Binder design against aconitate hydratase from Kurthia zopfii

Target sequence, possibly one domain of the enzyme: MIKPNLQSAVHNLIIYDLAIRTLNYNLPKIEELKTGSIYKAYTELLLIELRKDYKPLKQQLMLERISIVKWQQVDQFFSDVIVSTSGNDQSLRYAKKVLQYEVDSLVNYSPLS

Starting binder, 75 residues: MSIREEIKRLLKAAEKILKKYGLEYDEAQNLALGENGDIYVFFKSGKSMEFSKDSDEKNKEIAEELIKLLKEFLQ

A model of the two together, with the target as the first chain:
Amino acid sequence: MIKPNLQSAVHNLIIYDLAIRTLNYNLPKIEELKTGSIYKAYTELLLIELRKDYKPLKQQLMLERISIVKWQQVDQFFSDVIVSTSGNDQSLRYAKKVLQYEVDSLVNYSPLS
Amino acid sequence: MSIREEIKRLLKAAEKILKKYGLEYDEAQNLALGENGDIYVFFKSGKSMEFSKDSDEKNKEIAEELIKLLKEFLQ
């Protein structure tokens, strides 16, 4: 069980982790595009900004002995994330569509202004 | 209907369930299922709520409604 006061922090860590994983996964595919250099540079900038928020959040939760162990694909609708805690690993099951919406909102968030 | 509109409808429906049971709620951000029939509601404010099928009757009813809502959304 995740402590009530840490549940939202864990969710935020999960969204940042997924966003960073998604962008890293897509980066080599962007490089294969004829006009991919601008998209590559933008993606790298997004990764820098995401890591600025991710690293302190990860460190905070690690002090509470909480970390992401792995992502598991369950089926076409759900993904599981396994979170280590001081007692036992915990599983959180998310709807893929809603996770992708949150990641898209975070990535398409226009902090560039 | 776009995916964004479907997700907004899901999250607003979750808020309506919380309102139905007299709970203080914020703008919903996501739902997650736990291992033991638990369901989490995460809010944009950075707060959350947890409801369990293994808890009191009110919590169980809320958990069941939220889980049903999430499953219907995926169909």

The site centres on a target strand running from Asp89 to Ala95. Around it lie a helix bearing Gln7, Ser8 and His11, another bearing Lys97, Val98, Tyr101 and Glu102, and the aromatic pair Phe77 and Phe78. The binder meets it with two helices and three strands, pairing its first strand with the target's backbone at Arg93. All structures and outcomes here are model predictions, untested by experiment.

Each trial changes the best binder so far, called the reference, and is compared with it.

1. Does A32P send predicted binding up, down or nowhere? Down. Like the alanine, Pro32 in the binder's first strand rests on target Tyr94, but binder Phe42 loses touch with target Ser8 and Tyr94, and binder Glu50 loses its hydrogen bond to target Gln7. Proline's rigid backbone probably distorts the sheet. The change is dropped.

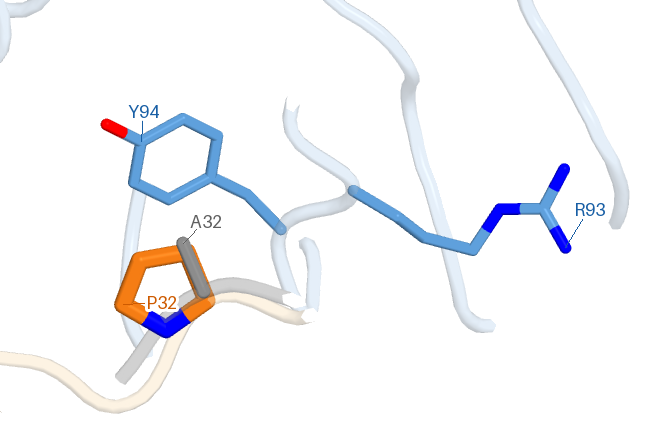
A32P beside target Arg93 and Tyr94, with the old side chain gray, the new one orange and target residues blue. Dashes in these pictures mark polar contacts in a single prediction; the text counts only contacts that most of the models share.

2. Is R4K harmful or helpful? Helpful, the prediction suggests. In the binder's first helix, Lys4 lies against target Tyr101 just as the arginine does. Both offer a long, positively charged chain to the ring, so the contacts do not explain the gain. This variant becomes the reference.

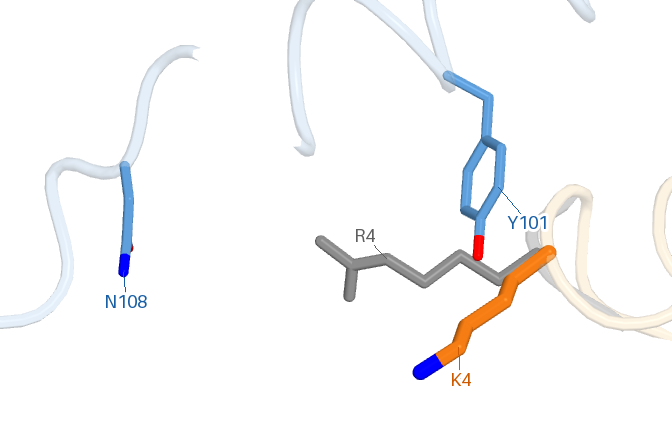
R4K with target Tyr101 and Asn108.

3. How does F42W+L70I bind compared with the reference? Far more weakly, by prediction, with no reliable placement on the target. In the reference, Phe42 on the second strand nestles among target Gln7, Ser8, His11 and Tyr94, while Leu70 in the second helix touches target Phe78. Tryptophan may be too bulky, or branched isoleucine may suit the helix poorly. Neither is kept.

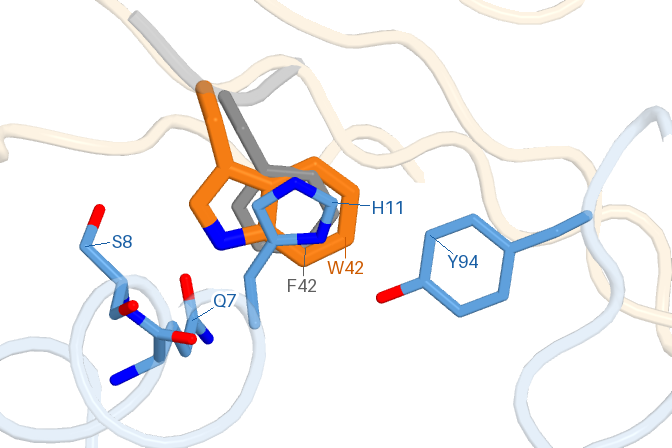
F42W laid onto the reference pose, with target Gln7, Ser8, His11 and Tyr94.

4. Is the binder worse after G34L? Yes, it is predicted to bind worse. Gly34 in the first strand grazes target Ser91, and leucine only adds a brush with Gln90. Binder Ala32 gains contact with target Leu92, but binder Leu33 stops packing against target Arg93 and binder Glu35 loses its hydrogen bond to Ser91. The added bulk seems to shift the strand, so glycine stays.

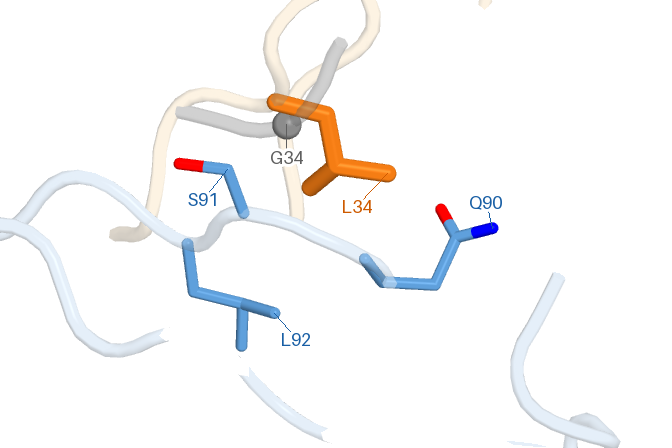
G34L near target Gln90, Ser91 and Leu92.

5. What does F42H+K47R mean for binding? Sharply reduced binding is predicted, and the binder finds no dependable pose. Histidine puts a smaller, polar ring where Phe42 meets target His11 and Tyr94. Lys47 in the third strand bonds to target Ser8 through its backbone, which arginine could also do. That makes position 42 the likelier cause, though it is not isolated. Both changes are dropped.

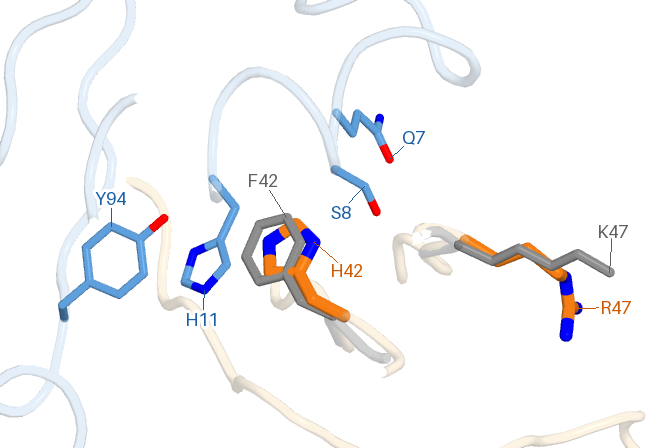
F42H+K47R laid onto the reference pose, with target Gln7, Ser8, His11 and Tyr94.

6. Would the binder fare better or worse with E35I? Worse, in the model. Glu35 in the first strand hydrogen-bonds to the backbone of target Ser91. Isoleucine packs against target Gln90 and Ser91, and binder Ala32 picks up target Leu92, but the bond is gone. That loss may contribute, as may isoleucine's branched shape. Glutamate stays.

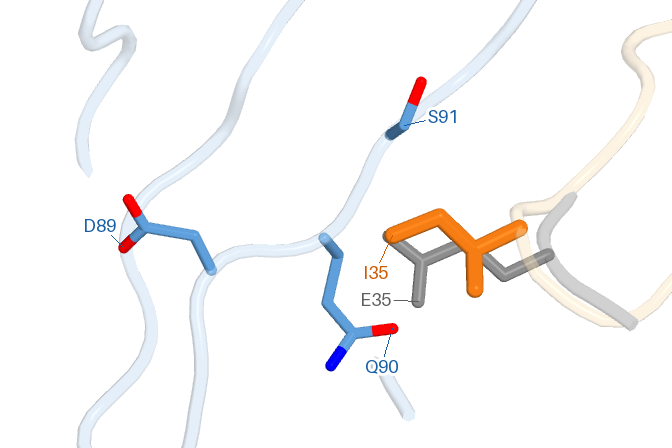
E35I beside target Asp89, Gln90 and Ser91.

7. Is predicted binding up, down or flat with N30I+E35H? Far down, with no trustworthy pose. In the reference, Asn30 on the first strand sits among target His11, Tyr94, Val98 and Glu102 and hydrogen-bonds to Glu102. Isoleucine cannot make that bond, and histidine replaces the glutamate that holds target Ser91. Either could be responsible, and neither is kept.

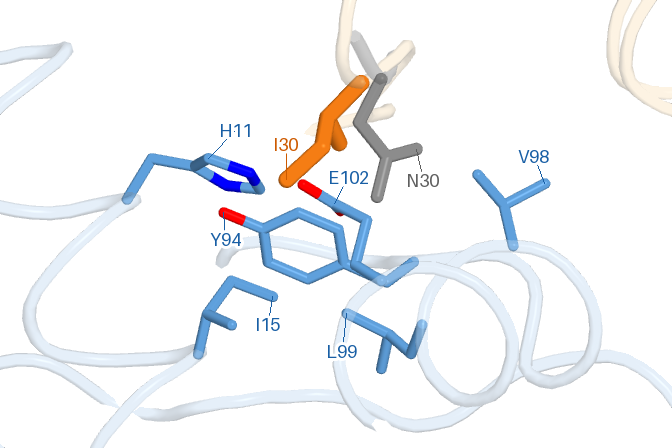
N30I laid onto the reference pose, with target His11, Tyr94, Val98 and Glu102.

8. Does A32F help or harm? It appears very harmful, as the model can no longer place the binder with confidence. Ala32 presses its lone methyl group against target Tyr94, right beside the paired backbones. A phenyl ring probably has no room there. Alanine stays.

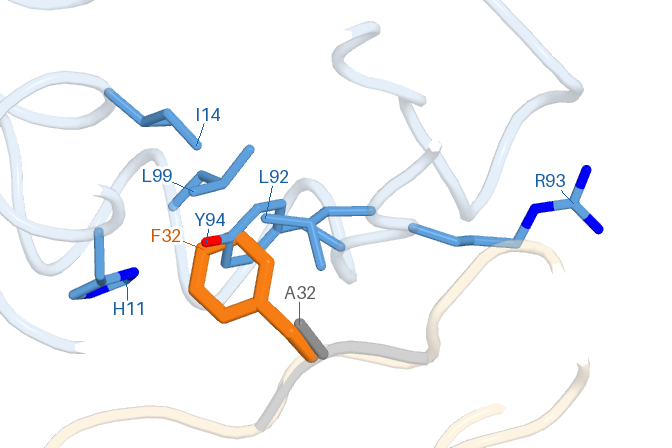
A32F laid onto the reference pose, with target His11, Leu92, Arg93 and Tyr94.

9. How does K71Y compare with the reference? It is predicted to bind more tightly. Lys71 in the second helix has no lasting contact with the target, whereas tyrosine packs against target Phe78. Pairing two aromatic rings plausibly buries more nonpolar surface. This variant is the new reference.

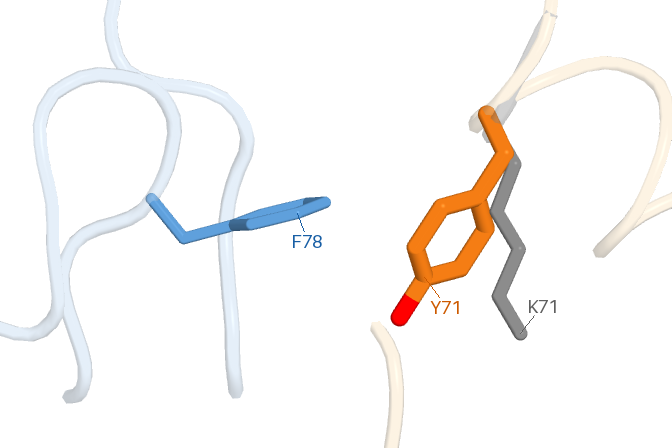
K71Y next to target Phe78.

10. Does Y40F+E50V leave a worse binder? No, predicted binding is about the same. Phe40 in the second strand keeps the tyrosine's contacts with target Gln7 and Leu92. Val50 in the third strand gives up the glutamate's hydrogen bond and only skims Gln7. That bond and the tyrosine hydroxyl both look dispensable here, but the reference stands.

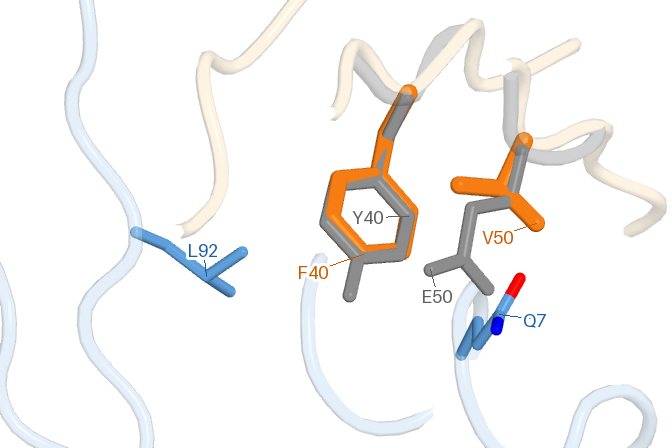
Y40F+E50V with target Gln7 and Leu92.

11. What is the consequence of L33I+L74A? Enhanced binding is predicted. Ile33 keeps the backbone pairing with target Arg93 but sheds the leucine's packing against Arg93 and Phe78. Ala74 in the second helix retains target Phe78 and releases Phe77. Meanwhile, binder Tyr71 gains a hydrogen bond to Arg93, and binder Gln75 reaches Phe77. The trimmed side chains may let the helix settle better, and both are carried forward.

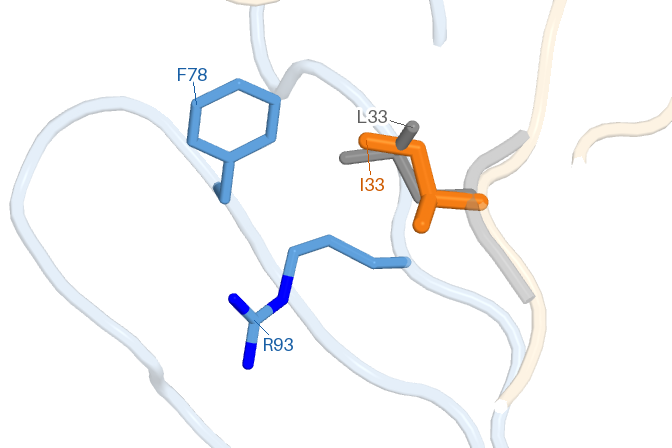
L33I beside target Phe78 and Arg93.

12. Would I7E+A32L improve binding or worsen it? The model expects it to be much worse and gives no convincing pose. Ile7 in the first helix covers target Val98 and Tyr101, where glutamate would bring charge into a nonpolar patch. Leucine may crowd the spot where Ala32 meets target Leu92 and Tyr94. The blame cannot be divided, and both are dropped.

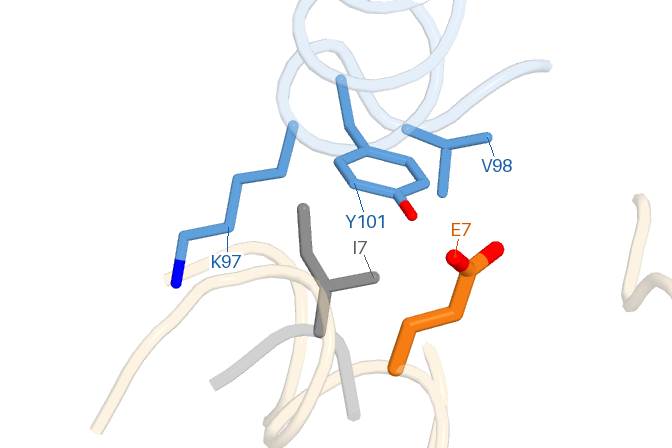
I7E laid onto the reference pose, with target Lys97, Val98 and Tyr101.

13. Does E35R+Y40R move predicted binding up, down or not at all? Down. Arg35 loses the bond to target Ser91, only brushing it and Asp89. Arg40 keeps target Leu92 but loses Gln7. Farther off, binder Gln29 releases target Glu102 and binder Asn30 leaves target His11. New contacts from binder Ile3 and Phe73 apparently do not compensate, so the reference stays.

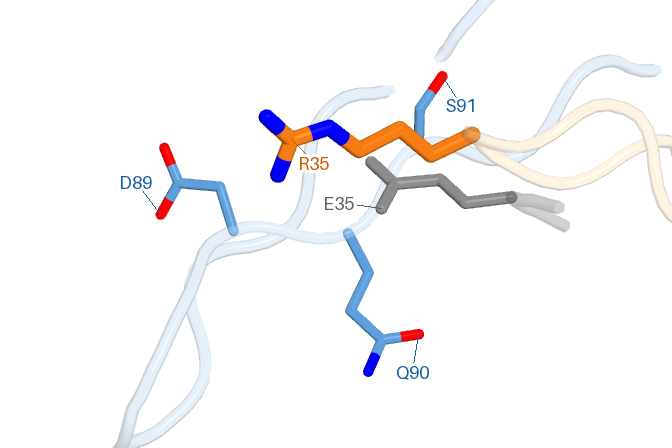
E35R near target Asp89, Gln90 and Ser91.

14. Is E50L+S52Q helpful or harmful? Helpful, according to the prediction. Leu50 trades the glutamate's hydrogen bond to target Gln7 for nonpolar packing against target Met1. Loop residue 52, without a steady contact as serine, grazes Met1 as glutamine. Binder Tyr40 also gains a hydrogen bond to the backbone of target Ile2. Together they seem to secure the start of the target chain, and both join the reference.

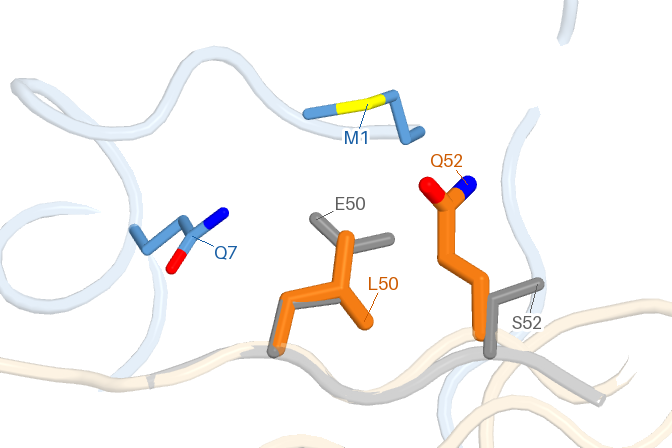
E50L+S52Q with target Met1 and Gln7.

15. How does I3L+E35L bind relative to the reference? About equally, by prediction. Leu3 in the first helix leans on target Lys97 as isoleucine does. Leu35 packs against target Gln90 and Ser91 without the glutamate's hydrogen bond. That bond thus seems replaceable in this setting, and its loss may not fully explain trial 6. Neither change is adopted.

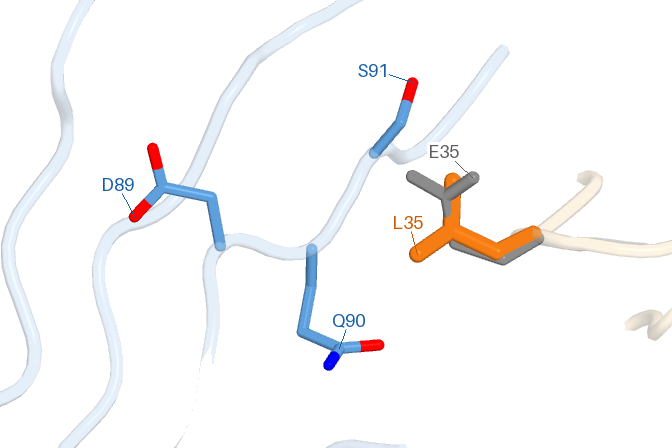
E35L beside target Asp89, Gln90 and Ser91.

16. Is the binder worse with I7V? No, it is expected to bind about the same. Valine is one carbon shorter but still covers target Val98 and Tyr101, and binder Phe73 gains contact with target Ala95. The patch apparently accepts either branched nonpolar residue. The reference keeps isoleucine.

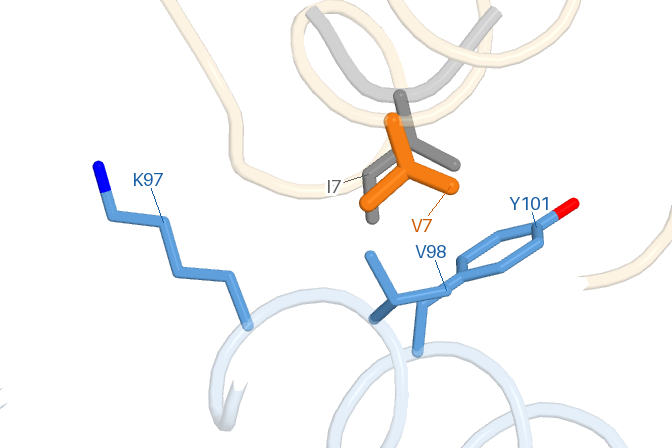
I7V with target Lys97, Val98 and Tyr101.

17. What does L10M+A74V do to binding? Predicted binding is essentially unaltered. Position 10 in the first helix only skims target Val98 either way, and Val74 touches target Phe77 and Phe78, as alanine does in the current reference. Binder Glu6 loses its salt bridge to target Lys97, and binder Tyr71 its bond to target Arg93, at no evident net cost. The reference stands.

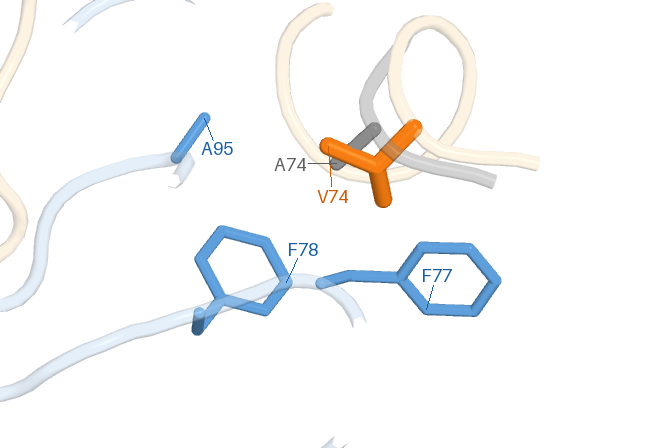
A74V near target Phe77, Phe78 and Ala95.

18. Would A32N+L70E tighten or loosen the binder's hold on the target? Loosen it greatly, in the model. Asn32 gains a hydrogen bond to the backbone of target Arg93 and keeps Tyr94, but loses Leu92. Glu70 still touches target Phe78, now setting a charge against the ring. Despite added packing by binder Ile3 and Ile33, binder Gln29 lets go of target Glu102 and binder Asn30 of Tyr94. Either polar replacement may disturb the fit, and both are dropped.

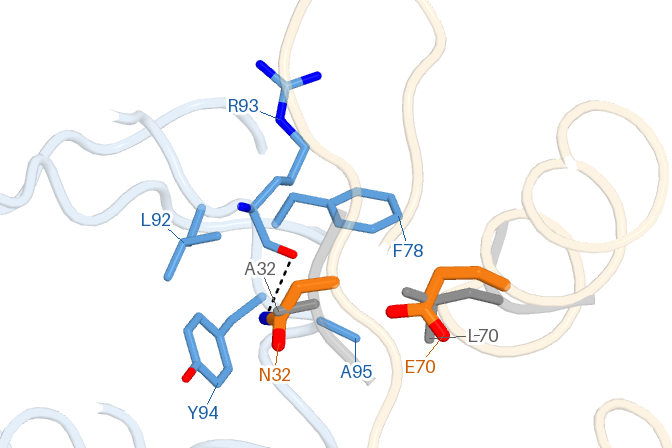
A32N+L70E with target Phe78, Leu92, Arg93, Tyr94 and Ala95.

The best design comes from trial 14 and carries R4K+L33I+E50L+S52Q+K71Y+L74A. It is predicted to bind far better than the starting binder, with a confidently modelled interface.

Final sequence: MSIKEEIKRLLKAAEKILKKYGLEYDEAQNLAIGENGDIYVFFKSGKSMLFQKDSDEKNKEIAEELIKLLYEFAQ

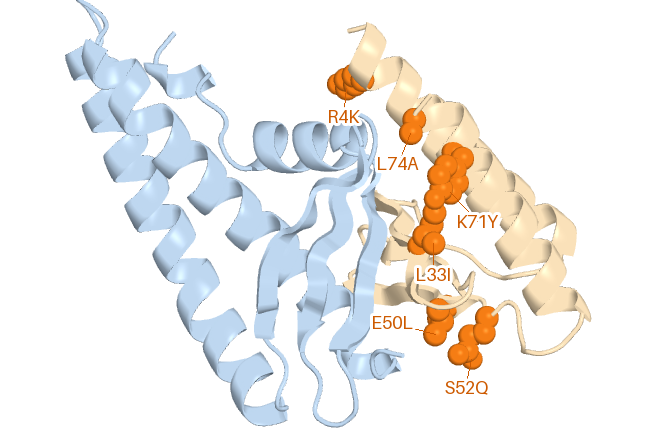
The whole final complex, with the target pale blue, the binder pale orange and side chains that differ from the start as orange spheres.

The predictions favor a binder whose first strand pairs with target Arg93 through position 33 and stays slim on either side, with alanine at 32 and glycine at 34. Around target Tyr94, they favor keeping Phe42 and Asn30, which also bonds to target Glu102, although neither was changed alone. Glu35 suits target Ser91, with leucine a possible alternative.

The binder's helices do best with isoleucine or valine at 7 against target Val98 and Tyr101, lysine at 4 beside that tyrosine, and Leu70, Tyr71 and a small nonpolar residue at 74 around target Phe78. At the start of the target chain, the predictions favor Leu50 together with Gln52, supported by an aromatic ring at 40.

They argue against proline or bulk at 32, leucine at 34 and isoleucine at 35. On the less certain evidence of paired changes, they also discourage charge at 7, 40 or 70, and tryptophan or histidine at 42.